The target is the bacterial cold shock protein CspA: MPIGKVKWFSNKKGYGFIQSEEGKDIFVHYSAIQEEGYRSLTQGQDVQFEISDGPKGPQASNVLKKEV

The starting antibody Fv, numbered sequentially along each chain, is: VH: QVQLPESGPRLVKPSETLSLTCSVSGESISSNIAIYTWIRQHPGKGLEWIGNIDQVGRTQYSPSLKTRLTISIDTSKNQFYLRLNSATAADTAVYYCARDELGILGGEWMMVGLGVWGQGTTVTVSS VL: DIVMTQSPLSLPVTPGEPASISCRSSQSLLDSNGYDDLDWYLQKPGQSPQLLIYLASNRASGVPDRFSGSGSGTYFTLKISRVEAEDVGVYYCMQDLEVPDTFGQGTKVEIK

All structures and binding effects described here are computed rather than measured.

What happens with heavy M110H, in CDR-H3? Predicted affinity rises. Methionine only grazes target Y15, whereas histidine packs against target W8, so a flat ring probably suits this aromatic surface. Heavy E108 also gains a hydrogen bond to W8, heavy I35 reaches target K13, and heavy L102 trades target F27 for K56. This design becomes the current lead.

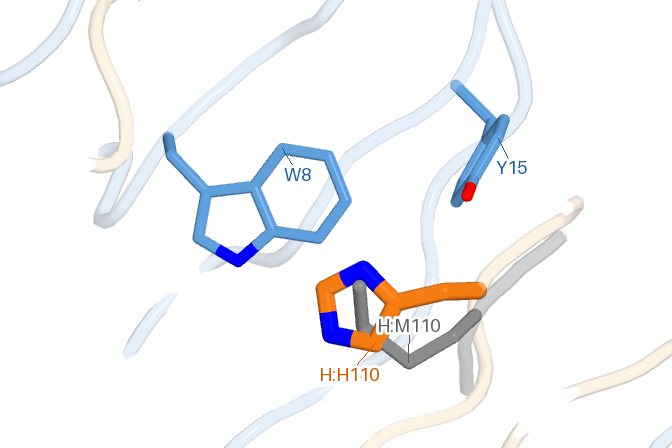
Heavy M110H near target W8 and Y15, with the old side chain gray, the new one orange and target residues blue. The close-ups each come from a single predicted structure, whose polar contacts are dashed; the text follows the consensus of the predictions, so the two can differ.

How does heavy Q55N fare in CDR-H2? It ranks worse than the current lead. Glutamine donates or accepts a hydrogen bond with target H29, but asparagine hardly meets that residue, and heavy I33 loses contact with target P55. The amide is the same, so the missing methylene seems to leave it short of its partner.

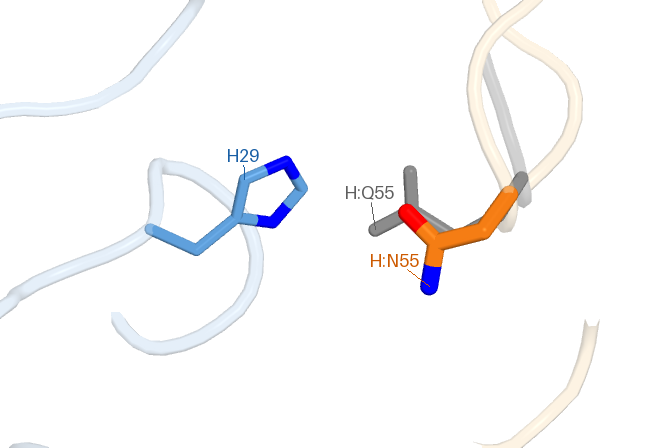
Heavy Q55N beside target H29.

What about a tyrosine in CDR-L3, with light D101Y? The change is computed to be strongly unfavorable. Aspartate forms a salt bridge with target K12, which a neutral tyrosine cannot do. Lost charge pairing and added bulk are plausible causes, but the variant yields no reliable pose, so its contacts are unknown.

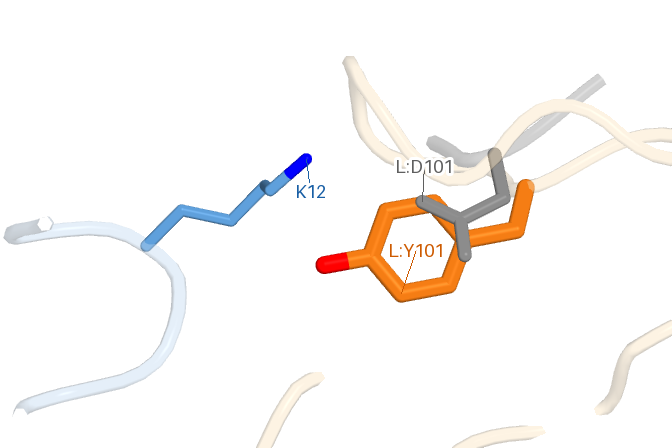
Light D101Y beside target K12.

Back in CDR-H2, what does heavy D54F do? Predicted affinity falls sharply. Aspartate both packs against target Y30 and hydrogen-bonds to it. Phenylalanine keeps the packing and reaches target K13, but has no polar group for the bond. Other hydrogen bonds go too, including heavy Q55 to target H29 and heavy R58 to the target K12 backbone. Although R58 finds new partners in target Y38 and R39, the ring appears to disturb a useful polar network.

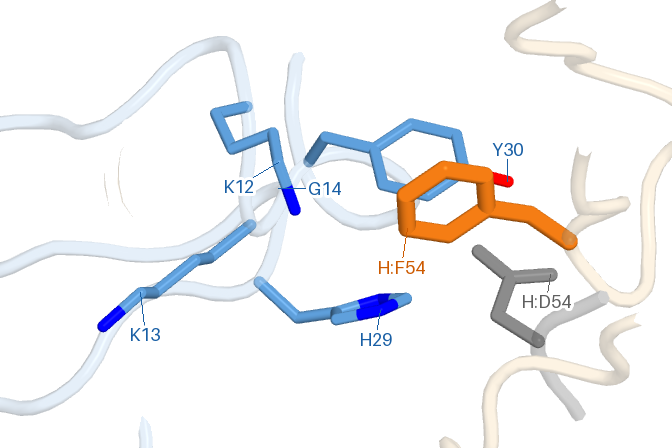
Heavy D54F among target K12, K13, G14, H29 and Y30.

And if that ring carries a hydroxyl, as in heavy D54Y? This too is a much poorer predicted binder than the current lead. Tyrosine packs against target K13 and Y30 and hydrogen-bonds to the backbone of target K12 and K13. Yet the bond to Y30 is again missing, as are those from heavy Q55 to target H29 and heavy R58 to K12. Both rings suggest that new contacts cannot make up for a small, well-placed carboxylate here.

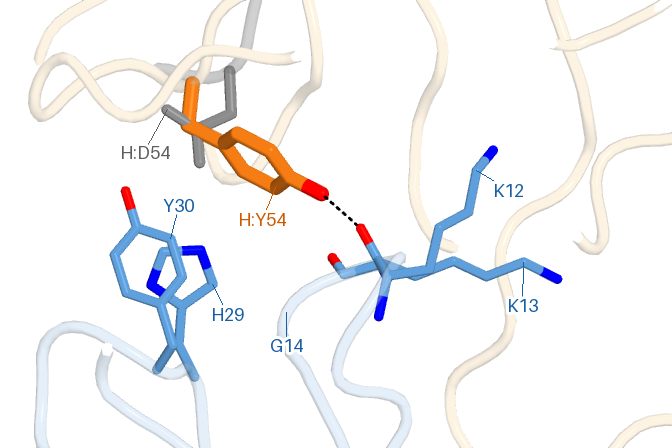
Heavy D54Y among target K12, K13, G14, H29 and Y30.

How does heavy R58K, an exchange of positive residues in CDR-H2, turn out? It is predicted to be highly deleterious. Arginine packs against target Y30 and hydrogen-bonds to the backbone of target N11 and K12, while lysine keeps only the packing. Charge alone is apparently insufficient, perhaps because arginine's broad guanidinium group can donate hydrogen bonds in ways that lysine's amine cannot.

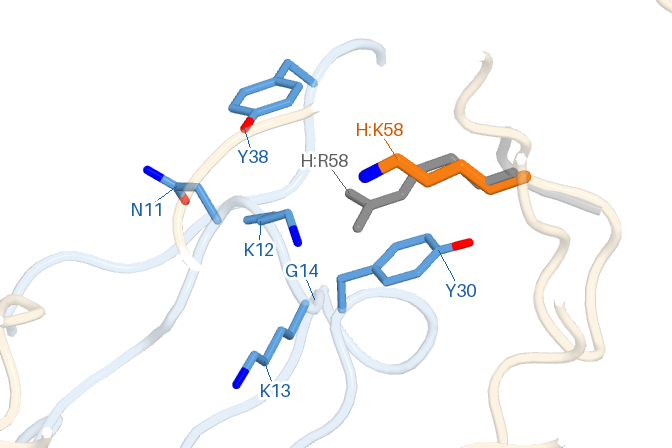
Heavy R58K with target N11, K12, K13, G14, Y30 and Y38.

What if heavy R58G removes that side chain altogether? The design ranks worse. Glycine loses arginine's bonds to the target backbone and makes scant contact with target Y30. Heavy Q55 also loses its hydrogen bond to target H29, and heavy M111 its backbone bond to target K13. This supports a role for arginine, though the contacts do not explain why glycine costs less than lysine.

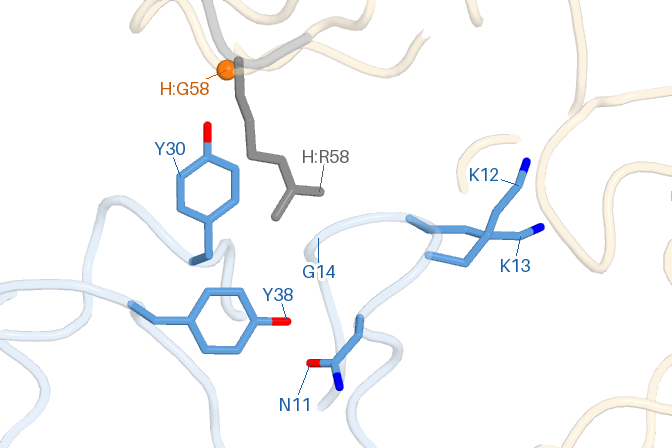
Heavy R58G with target N11, K12, K13, G14, Y30 and Y38.

How does a small hydroxyl side chain compare with glutamine, in heavy Q55S? Predicted affinity falls. The hydrogen bond to target H29 disappears, and serine has no lasting contact with the target. Heavy I33 also parts from target P55, and heavy L102 from target K56. As with asparagine, being polar seems of little use without enough reach.

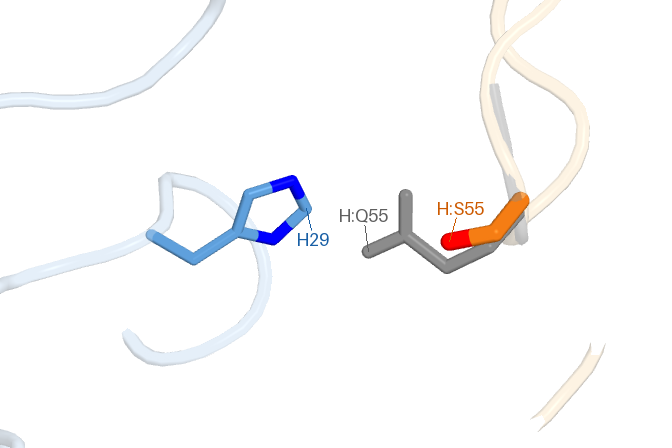
Heavy Q55S beside target H29.

What follows from heavy M111F, in CDR-H3? The change is predicted to be beneficial. Methionine packs against target Y15 and makes backbone hydrogen bonds with it and target K13. Phenylalanine keeps the Y15 bond and packs against both residues, its ring plausibly fitting between the tyrosine and the lysine's hydrocarbon stem.

Elsewhere, heavy E101 gains a salt bridge with target K56, heavy L102 meets Y15, and heavy R58 exchanges its bonds to the target N11 and K12 backbone for contact with target Y38. The current lead now carries heavy M110H/M111F.

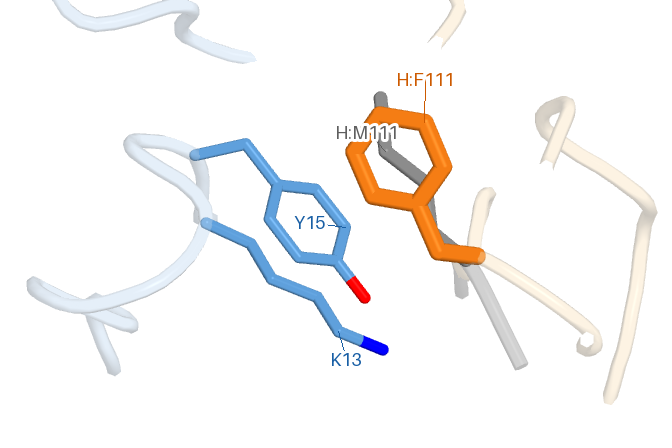
Heavy M111F beside target K13 and Y15.

What does a ring do in CDR-L1, with light S32Y? It gives a poorer predicted binder. Serine hydrogen-bonds to the backbone of target F9, whereas tyrosine only brushes target W8 and F9. Having aromatic residues nearby does not guarantee stacking, and here the ring appears to give up a bond for little in return.

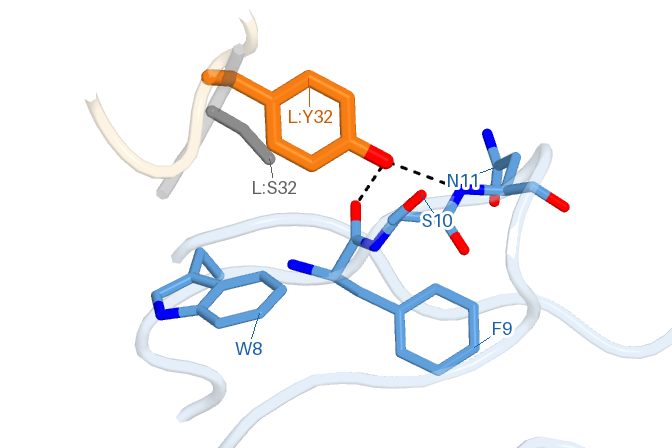
Light S32Y near target W8, F9, S10 and N11.

Where does light D96T, in CDR-L3, leave the design? It ranks far worse. Aspartate forms salt bridges with target K12 and K13 and packs against K13. Threonine retains only the backbone hydrogen bond to K12, which does not rely on the side chain. Heavy I35 also loses K13, and heavy E101 its salt bridge with target K56. The neighboring lysines likely need a negative charge facing them.

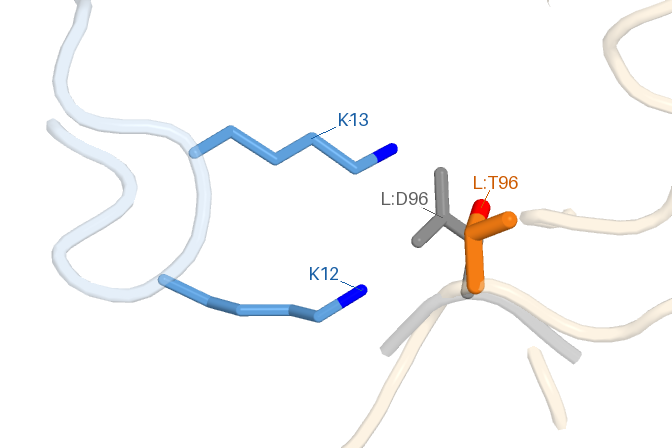
Light D96T beside target K12 and K13.

What about replacing an aspartate in CDR-L1, with light D31H? The change is predicted to be neutral. Aspartate makes only glancing contact with target S10, and histidine packs against it, but light S32 loses its hydrogen bond to the target F9 backbone. Gain and loss may cancel. Unlike light D96 and D101, this aspartate has no salt bridge with the target to lose. The current lead keeps D31.

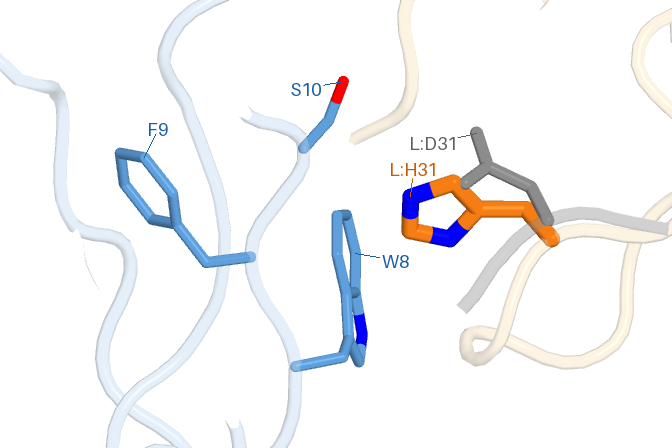
Light D31H near target W8, F9 and S10.

How does one more carbon play out in CDR-H2, with heavy V56L? Predicted affinity drops steeply. Valine packs against target Y30, and leucine does so while also reaching target S31. However, heavy Q55 loses its bond to target H29, heavy I33 shifts from target P55 to H29, and the salt bridge from heavy E101 to target K56 breaks. The longer side chain may nudge the loops out of position.

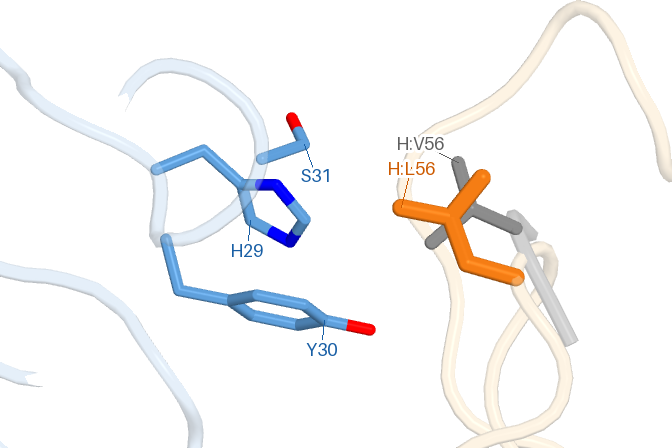
Heavy V56L near target H29, Y30 and S31.

What happens when heavy Q55E turns an amide into an acid? It is computed to be very unfavorable. Glutamate matches glutamine in length, yet loses the hydrogen bond to target H29 and scarcely contacts it. Heavy R58 regains a bond to the target K12 backbone, but heavy E101 loses its salt bridge with target K56. Taken with asparagine and serine, this suggests that the site needs both glutamine's reach and its neutral amide.

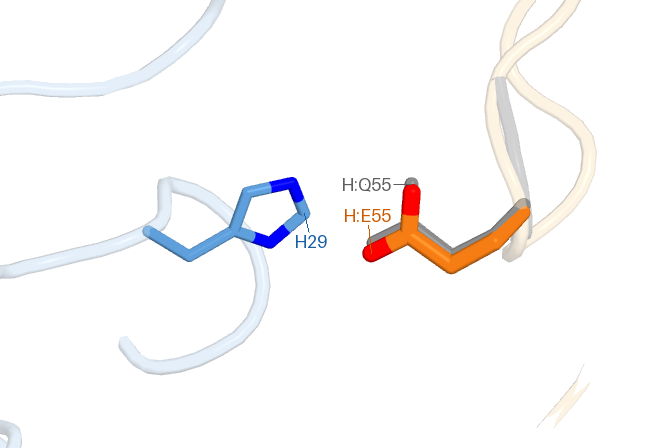
Heavy Q55E beside target H29.

How does heavy R58K fare now that the current lead carries heavy F111? It again ranks far worse. Here arginine packs against target Y30 and Y38 and hydrogen-bonds to Y38, while lysine holds only Y30. Heavy E101 also loses its salt bridge with target K56, and light D96 its packing against target K13. Arginine's partners differ between the two settings, but lysine seems unable to engage either set.

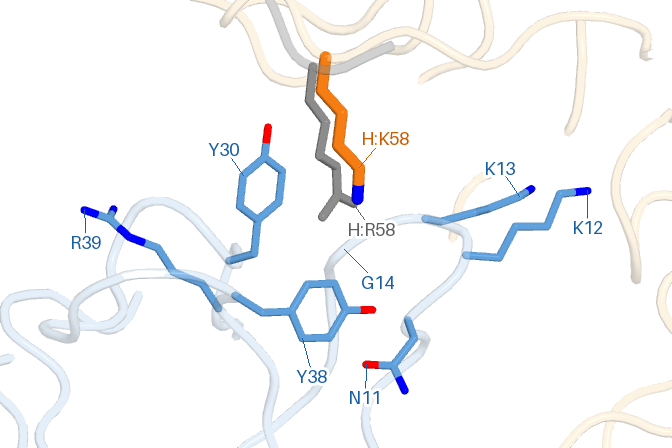
Heavy R58K with target N11, K12, K13, G14, Y30, Y38 and R39.

The best design overall carries heavy M110H/M111F and is a far better predicted binder than the starting antibody, although confidence in its modelled interface is only moderate.

Its sequence is: VH: QVQLPESGPRLVKPSETLSLTCSVSGESISSNIAIYTWIRQHPGKGLEWIGNIDQVGRTQYSPSLKTRLTISIDTSKNQFYLRLNSATAADTAVYYCARDELGILGGEWHFVGLGVWGQGTTVTVSS VL: DIVMTQSPLSLPVTPGEPASISCRSSQSLLDSNGYDDLDWYLQKPGQSPQLLIYLASNRASGVPDRFSGSGSGTYFTLKISRVEAEDVGVYYCMQDLEVPDTFGQGTKVEIK

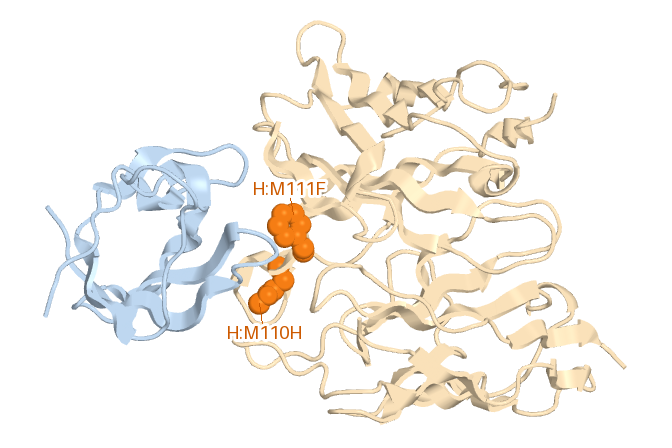
The whole final complex, with the target pale blue, the binder pale orange and the side chains that differ from the start as orange spheres.

What, then, does CspA want from a binder? On its aromatic face, the predictions favor rings from CDR-H3: histidine at heavy 110 against target W8, and phenylalanine at heavy 111 against target Y15 and K13. Heavy L102 and W109 also cover this face, around target F17 and F27, though neither is varied here.

Opposite the target's lysines, the predictions favor acids, with light D96 facing K12 and K13 and light D101 facing K12. Heavy E101 and E108 likewise pair with target K56 and K7, but their contributions are untested. Around target H29, Y30 and Y38, the modelled preference is for a precise fit from CDR-H2: a small acid at heavy 54, glutamine at 55, compact valine at 56 and arginine at 58. In CDR-L1, serine suits light 32 beside the target F9 backbone, while light 31 tolerates histidine as well as aspartate.

The predictions argue against removing the light-chain acids that pair with lysines, placing rings where small polar residues already form hydrogen bonds, and assuming that a similar side chain will serve in CDR-H2. Added bulk is favored where it improves packing on the aromatic face while leaving the salt bridges in place.